# Fitting a minibinder to a plant SEC7 domain

The surface this binder covers is a stretch of helices, with exposed nonpolar side chains and charged edges, flanked by loops. It belongs to the SEC7 domain of Arabidopsis thaliana brefeldin A-inhibited guanine nucleotide-exchange protein 1.

Target: TLEQRRAYKIERQKGVTLFNRKPSKGIEFLISSKKVGNSPDEVVSFLRNTTGLNATMIGDYLGEREDFPMKVMHAYVDSFDFKEMNFGEAIRFFLRGFRLPGEAQKIDRIMEKFAERFCKCNPNSFSSADTAYVLAYSVIMLNTDAHNIMVKEKMTKADFIRNNRGIDDGKDLPEEYLGALYDQVVIN

Starting binder: MTIDEEIEEDLAEVLDPDADMSEGARFFILKKLYRIVGMKKLQKLFRKVARAMGSDDLDDDELDEKLERRIKKAKFDVVPL

Computed backbone of the complex, before any changes:
């Protein structure tokens, strides 16, 4: 009936409002009230397709260490196809849907999974997923350095290349590769 | 130059307050070195460099904890890409 549909929308909106204040509680509410399915993939669909979700809260949820949010984060990352994207394109595309949390432990969890997925999609890019993880961190710090007005000591292209020495299982990634990545991050 | 000497040079730059290096860059260097050599070896090299630069007031346990906290408990205002 019209009353049932209106009640459903009100309760769903209550869940969205709760998510934007306490993400885990919002997800628990939405699942228990049957507004979102109880599998990681169904939660991923909610996170990626629902308008009005706070991007910072999505990031906070994906970075949580508890078992179920971790399964959701893995499914979230695995839902991306990075095939034939360069590294700069892939990381920007991945981070478009949420705000990366500032806590190093949360960044670690999310970006280790991103690196694994990127390498699975592009198996000839690096010697290991660990190389991709370290490079992802380097890009995050470069972007913050270049685009945060509060940062006075800006990283040069030469600095970026030097700072990334040895990350490819003891070998260097090509300077031309790192230089192009620097430009892609800094110019945008 | 040996790998240990290269790491020591990087650590000396990270610890130098006058170096032309942002806090984000300092953190990245520490994170990278941690992933390359592991915490125990990095702590050993960190103690050596910290003492050479005049940080003699902290004992080994205090230096080890300082480094580990700096790597594992850091928090940033990450800018959207």
């Amino acid at each position: 009936t019209l009353e049932q549909r209106r009640a459903y929308k009100i309760e769903r909106q209550k869940g969205v409002t709760l998510f934007n204040r306490k993400p885990s509680k919002g997800i628990e509410f939405l699942i228990s009230s049957k507004k979102v399915g109880n599998s990681p993939d169904e939660v991923v669909s909610f996170l990626r397709n629902t308008t009005g979700l706070n991007a910072t809260m999505i990031g906070d949820y994906l970075g949580e260490r508890e078992d179920f949010p971790m399964k959701v984060m893995h499914a979230y990352v695995d839902s991306f196809d990075f095939k034939e994207m360069n590294f700069g394109e892939a990381i920007r595309f991945f981070l478009r849907g949420f705000r990366l949390p500032g806590e190093a432990q949360k960044i670690d969890r999310i970006m280790e999974k991103f690196a694994e997925r990127f390498c699975k999609c592009n198996p000839n890019s690096f010697s290991s997923a660990d190389t991709a993880y370290v490079l992802a961190y380097s890009v995050i710090m470069l972007n913050t350095d270049a685009h945060n007005i509060m940062v006075k000591e800006k990283m040069t292209k030469a600095d970026f290349i030097r700072n990334n020495r040895g990350i490819d299982d003891g070998k260097d990634l090509p300077e031309e590769y790192l230089g192009a990545l620097y430009d892609q991050v800094v110019i945008n | 130059m040996t790998i240990d000497e290269e790491i020591e040079e990087d650590l000396a730059e990270v610890l130098d307050p006058d170096a032309d290096m942002s806090e984000g860059a300092r953190f990245f260097i520490l994170k990278k070195l941690y992933r390359i050599v592991g915490m125990k070896k990095l702590q050993k090299l960190f103690r050596k460099v910290a003492r050479a630069m005049g940080s003699d007031d902290l004992d080994d346990d205090e230096l080890d904890e300082k480094l580990e906290r700096r790597i594992k408990k850091a928090k940033f205002d990450v800018v959207p890409l």

The binder has 81 residues, so any higher number below belongs to the target. All structures and outcomes are computed, with nothing measured in a lab. Each variant is built on, and compared with, the best design so far: the incumbent.

## The second helix and the tail

With leucines in place of Phe28 and Lys31 and aspartate in place of Lys72, predicted affinity drops sharply. Phe28 lies against the target's Val134, Tyr137, Ser138, Met141, Asn163 and Asn164, whereas leucine reaches Ser138, Met141 and Met155. Position 31 also loses its salt bridge to Asp108. These losses may outweigh Asp72's new backbone hydrogen bond to Gln105.

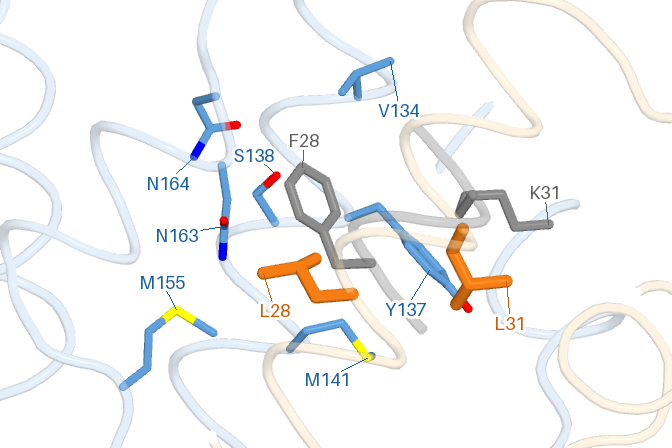
Leucines in place of Phe28 and Lys31, with old side chains gray, new ones orange, and target residues including Tyr137 and Met141 blue. The close-ups each come from a single predicted structure, whose polar contacts are dashed; the text follows the consensus of the predictions, so the two can differ.

Methionine in place of Lys32, with asparagine in place of Val79, seems very unfavorable to predicted binding. Lys32 normally hydrogen-bonds to the target backbone at Asn163 and Arg165, while Val79 rests against Thr144, His147 and Asn148. The variant cannot be placed reliably, so its contacts are unknown.

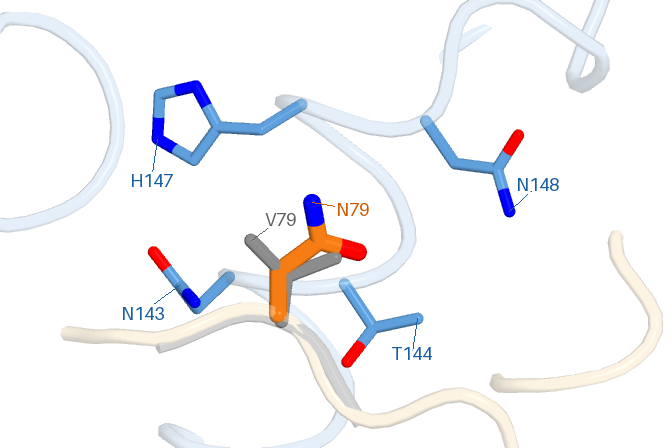
Asparagine in place of Val79, with target Thr144, His147 and Asn148.

Valine in place of Lys31 is a predicted setback. It keeps contact with the target's Tyr137 and adds Tyr133, but that apparently does not repay the lost salt bridge to Asp108.

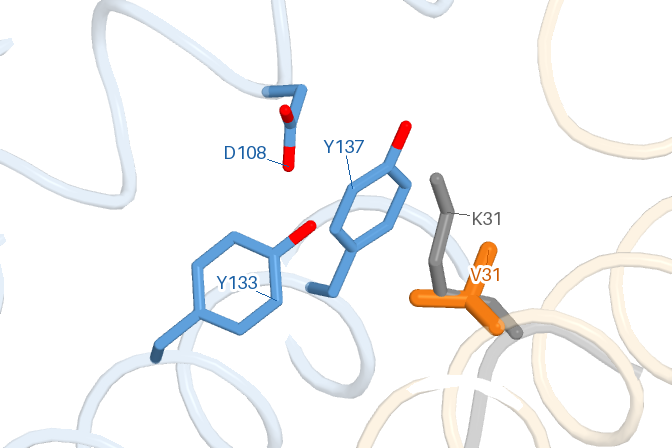
Valine in place of Lys31, with target Asp108, Tyr133 and Tyr137.

Where valine in place of Lys31 comes with proline in place of Gly24 and isoleucine in place of Val78, predicted affinity climbs, making this the incumbent. Glycine only grazes the target's Met141, while proline's ring meets Met141, Thr144, Asp145 and Val151. Isoleucine keeps valine's Leu100 contact and extends to Ile107 and Ile140. Since Val31 alone hurts, the gain probably comes from filling space at 24, 78 or both.

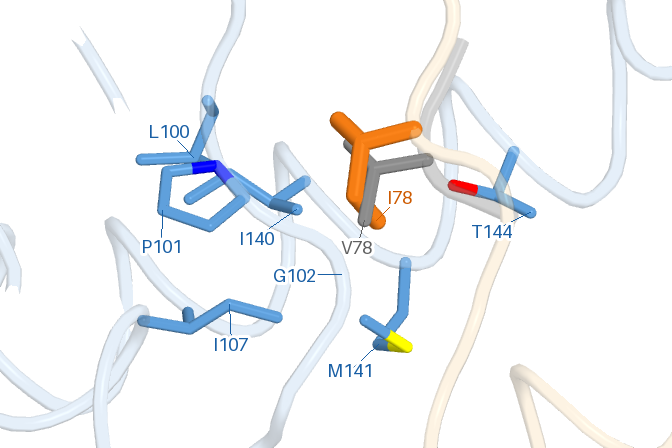
Isoleucine in place of Val78, with target Leu100, Ile107 and Ile140.

Threonine in place of Phe28 appears strongly unfavorable to modelled binding. Of the ring's broad footprint on the target, only Ser138 remains. This lone replacement suggests that a small polar side chain cannot fill the site.

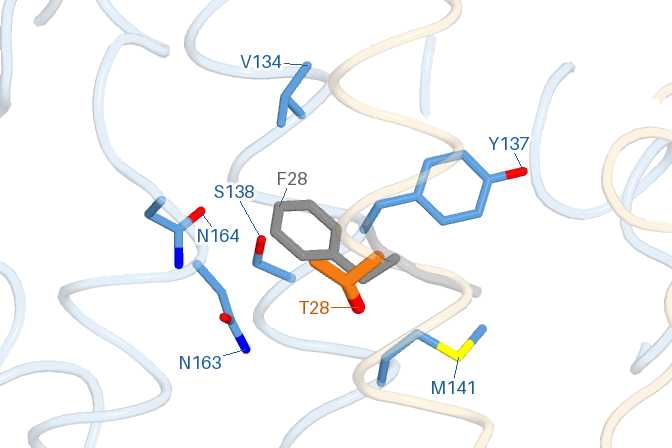
Threonine in place of Phe28, with target Tyr137, Ser138 and Met141.

Tryptophan in place of Ala74, glutamate in place of Phe76 and lysine in place of Val79 are together a large predicted setback. The original residues hydrogen-bond through their backbones to the target's Ala104, Gly102 and Asn143. Added bulk and charge may unseat the tail, though no dependable structure shows how.

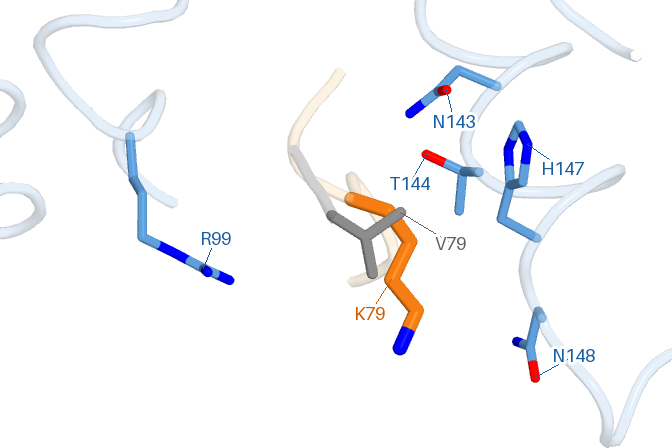
Lysine in place of Val79, with target Asn143, His147 and Asn148.

## The polar edges

With lysine in place of Arg35, predicted affinity is preserved, and the incumbent stays. Arginine pairs with the target's Glu112 and Asp130. Lysine keeps the Asp130 bridge and the contacts with Tyr133 and Val134, which seems sufficient.

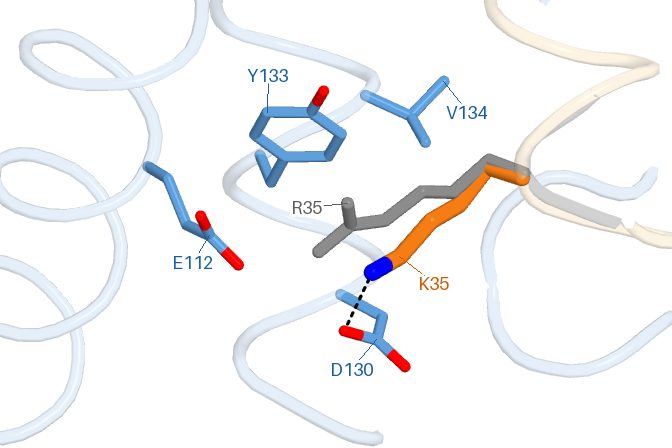
Lysine in place of Arg35, with target Glu112, Asp130 and Tyr133.

Tyrosine in place of Lys72 looks inconsequential for computed binding and is not kept. Both side chains merely brush the target's Ala104 and Gln105, so there is probably little to gain or lose.

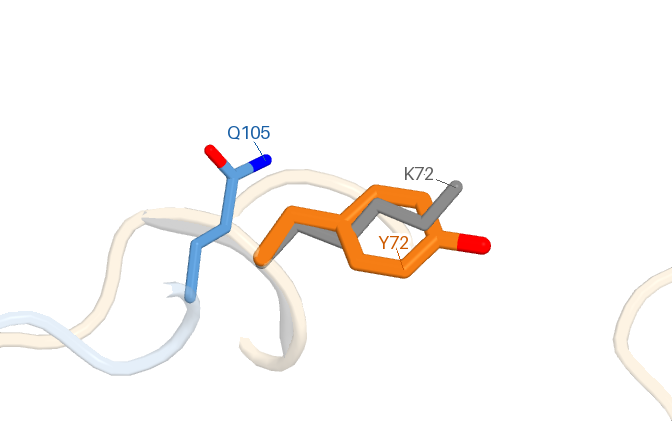
Tyrosine in place of Lys72, with target Gln105.

Glutamines in place of Met21 and Val79, with glycine in place of Ala74, are an expected setback. Gln21 gains a hydrogen bond to the target's Asn163, and positions 74 and 79 keep their backbone bonds. These contacts do not explain the decline.

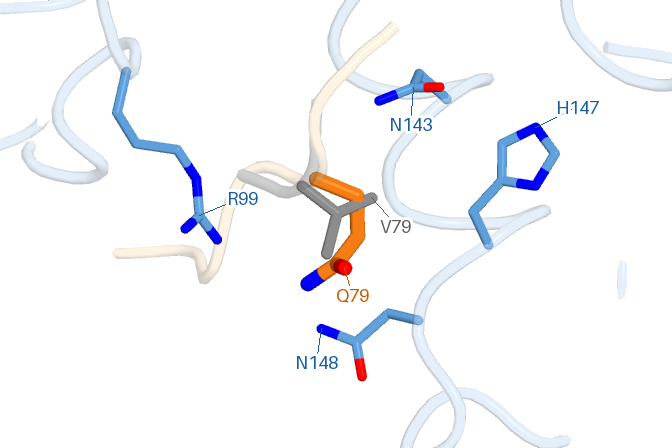
Glutamine in place of Val79, with target Asn143, His147 and Asn148.

## Around the target's Met141 and Arg162

With tryptophan in place of Pro24, leucine in place of Phe28 and tyrosine in place of Lys72, modelled affinity falls steeply. Tryptophan touches the target's Met141 and Met155 but gives up Thr144, Asp145 and Val151, and leucine retains only Ser138. Tyr72, here against Gln105, is neutral alone, which points to the other two replacements.

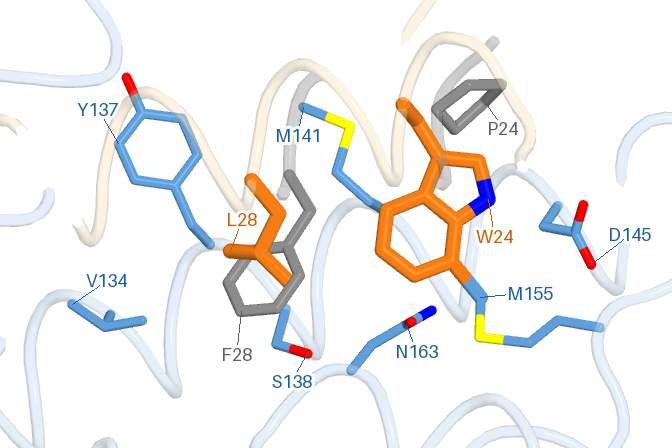
Tryptophan in place of Pro24 and leucine in place of Phe28, with target Ser138, Met141 and Met155.

Isoleucine in place of Pro24 seems unfavorable to predicted binding. It holds the target's Met141, Thr144 and Asp145 but loses Val151. Proline's compact, rigid ring may fit better near the start of this helix.

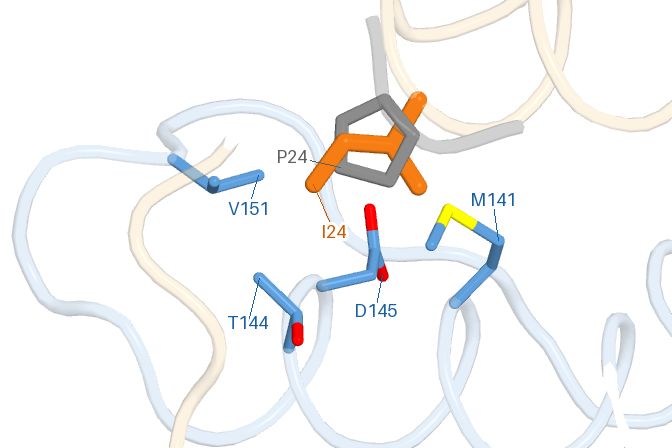
Isoleucine in place of Pro24, with target Met141, Thr144, Asp145 and Val151.

Glutamine in place of Glu13, with tyrosine in place of Lys72, is predicted to be a wash, and neither is kept. Tyr72 again just skims the target. The salt bridge from position 13 to Arg162 disappears, suggesting that it contributes little.

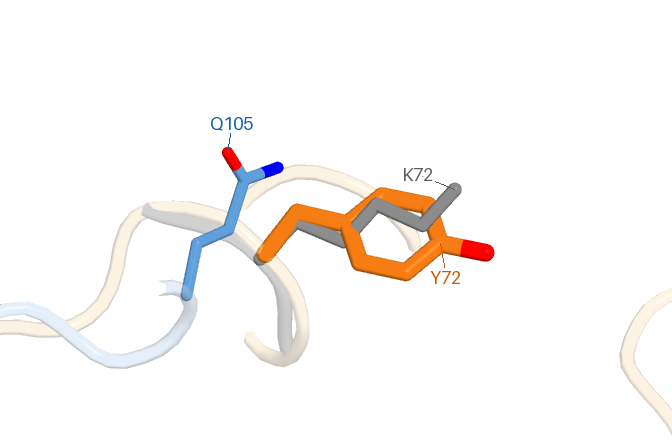
Tyrosine in place of Lys72, beside target Gln105.

With tyrosine in place of Phe28, tryptophan in place of Arg35 and histidine in place of Lys75, computed affinity plunges. The replacements remove charges that pair with the target's Glu112, Asp130 and Glu103, and add a hydroxyl to a closely surrounded ring. No trustworthy bound arrangement emerges to separate these possible causes.

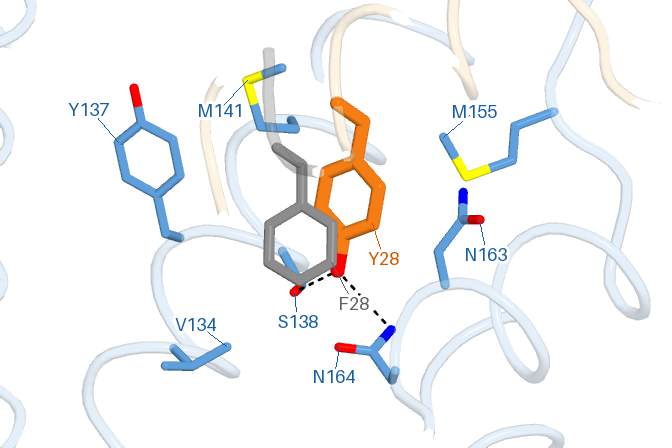
Tyrosine in place of Phe28, with target Tyr137, Ser138 and Met141.

## The flanking loops

Lysine in place of Ser22, tyrosine in place of Pro80 and glutamine in place of Leu81 appear unfavorable to modelled binding. Lys22 turns a hydrogen bond with the target's Asp145 into a salt bridge, and Tyr80 spreads along Arg99 to Gly102. However, position 81 leaves Arg92 and Asn143 for Thr144, and the binder shifts, with Pro24 losing Thr144 and Asp145. The displacement may cost more than the new contacts supply.

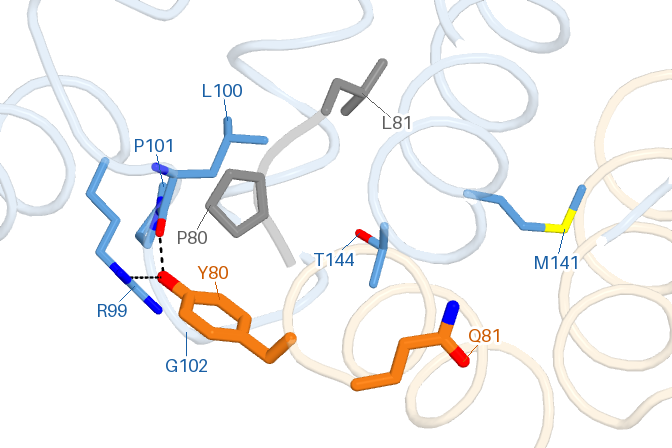
Tyrosine in place of Pro80 and glutamine in place of Leu81, with target Arg99 to Gly102 and Thr144, and the old binder laid onto the new pose.

Lysine in place of Asp20 is a slight predicted improvement and joins the incumbent. Aspartate puts a negative charge near the target's negative Glu153. Lysine lies against that residue and plausibly relieves the repulsion.

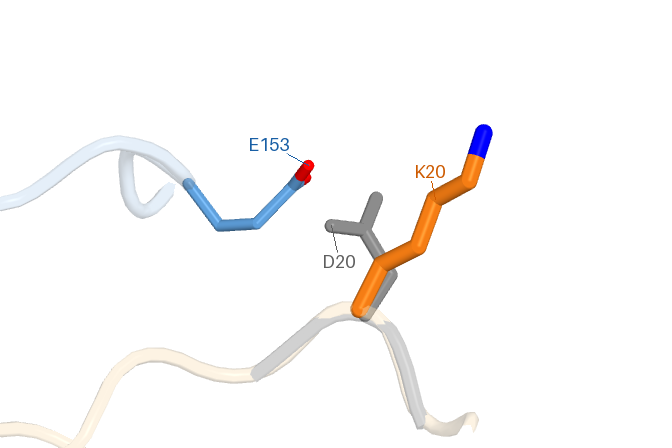
Lysine in place of Asp20, with target Glu153.

With tyrosine in place of Leu33 and lysine in place of Arg35, predicted affinity edges up, and both are carried forward. Leu33 has no steady partner, and tyrosine only grazes the target's Arg165. Lys35 again keeps Asp130 and loses Glu112. Its earlier neutrality hints that tyrosine helps, but the contacts offer little explanation.

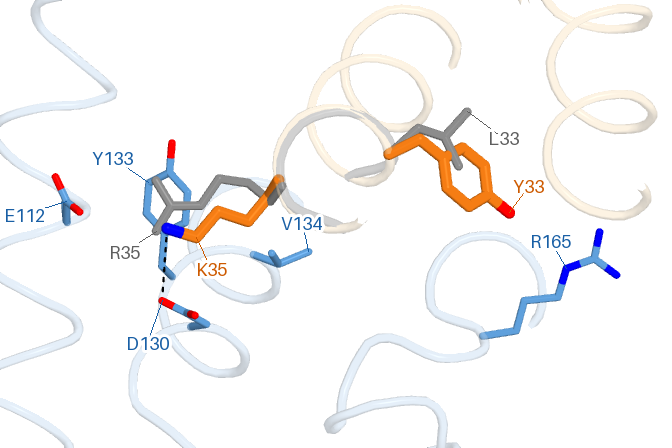
Tyrosine in place of Leu33 and lysine in place of Arg35, with target Glu112, Asp130 and Arg165.

Asparagines in place of Lys32, Asp77 and Val79 seem highly unfavorable to computed binding. In the incumbent, Lys32 reaches the target backbone at Asn163 and Arg165, Asp77 pairs with Arg99, and Val79 touches His147. Short, neutral, polar asparagine may suit these roles poorly, but the variant's placement is too uncertain to tell.

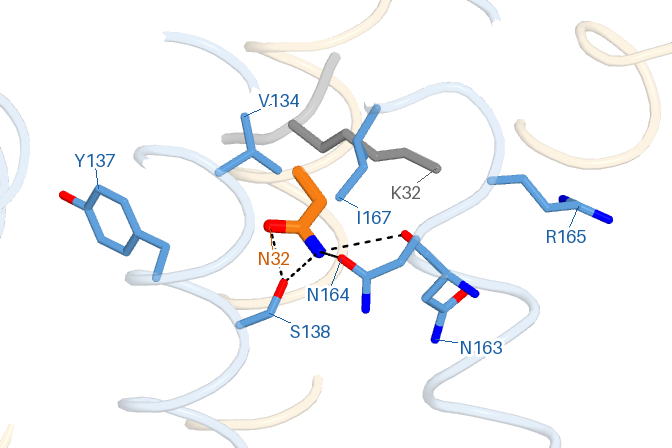
Asparagine in place of Lys32, with target Val134, Asn163, Arg165 and Ile167.

## The whole interface

The best design carries Lys20, Pro24, Val31, Tyr33, Lys35 and Ile78. Its interface is confidently modelled, and it is predicted to bind far better than the start.

Final binder: MTIDEEIEEDLAEVLDPDAKMSEPARFFILVKYYKIVGMKKLQKLFRKVARAMGSDDLDDDELDEKLERRIKKAKFDIVPL

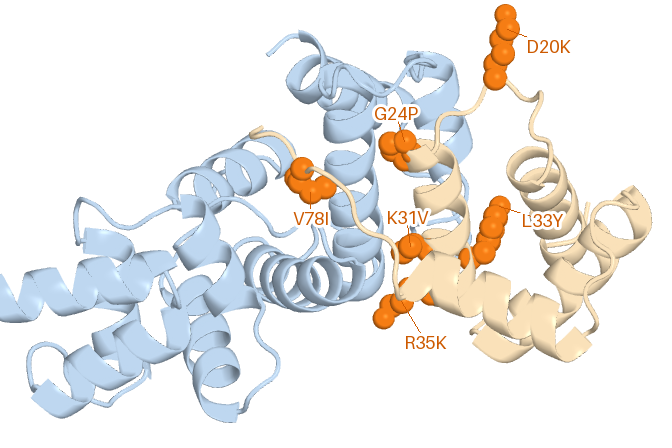
The final complex, with the target pale blue, the binder pale orange, and side chains that differ from the start as orange spheres.

The predictions favor a close nonpolar fit around the target's Tyr137 and Met141: phenylalanine at binder position 28 and compact proline at 24. They disfavor shrinking the former or enlarging the latter. In the tail, they appear to favor isoleucine at 78, reaching toward Leu100, Ile107 and Ile140, amid a run of backbone hydrogen bonds. Lys32 and Val79 look worth keeping, since every variant replacing either fares worse, though neither is changed alone.

At the edges, the predictions prefer lysine to aspartate at 20, beside the target's Glu153, and accept lysine or arginine at 35, facing Asp130. Tested alone, position 31 also prefers lysine, even though valine travels with the best design. Positions 13 and 72 tolerate the replacements tried, while extra loop contacts seem best avoided if they come with a shift away from the central fit.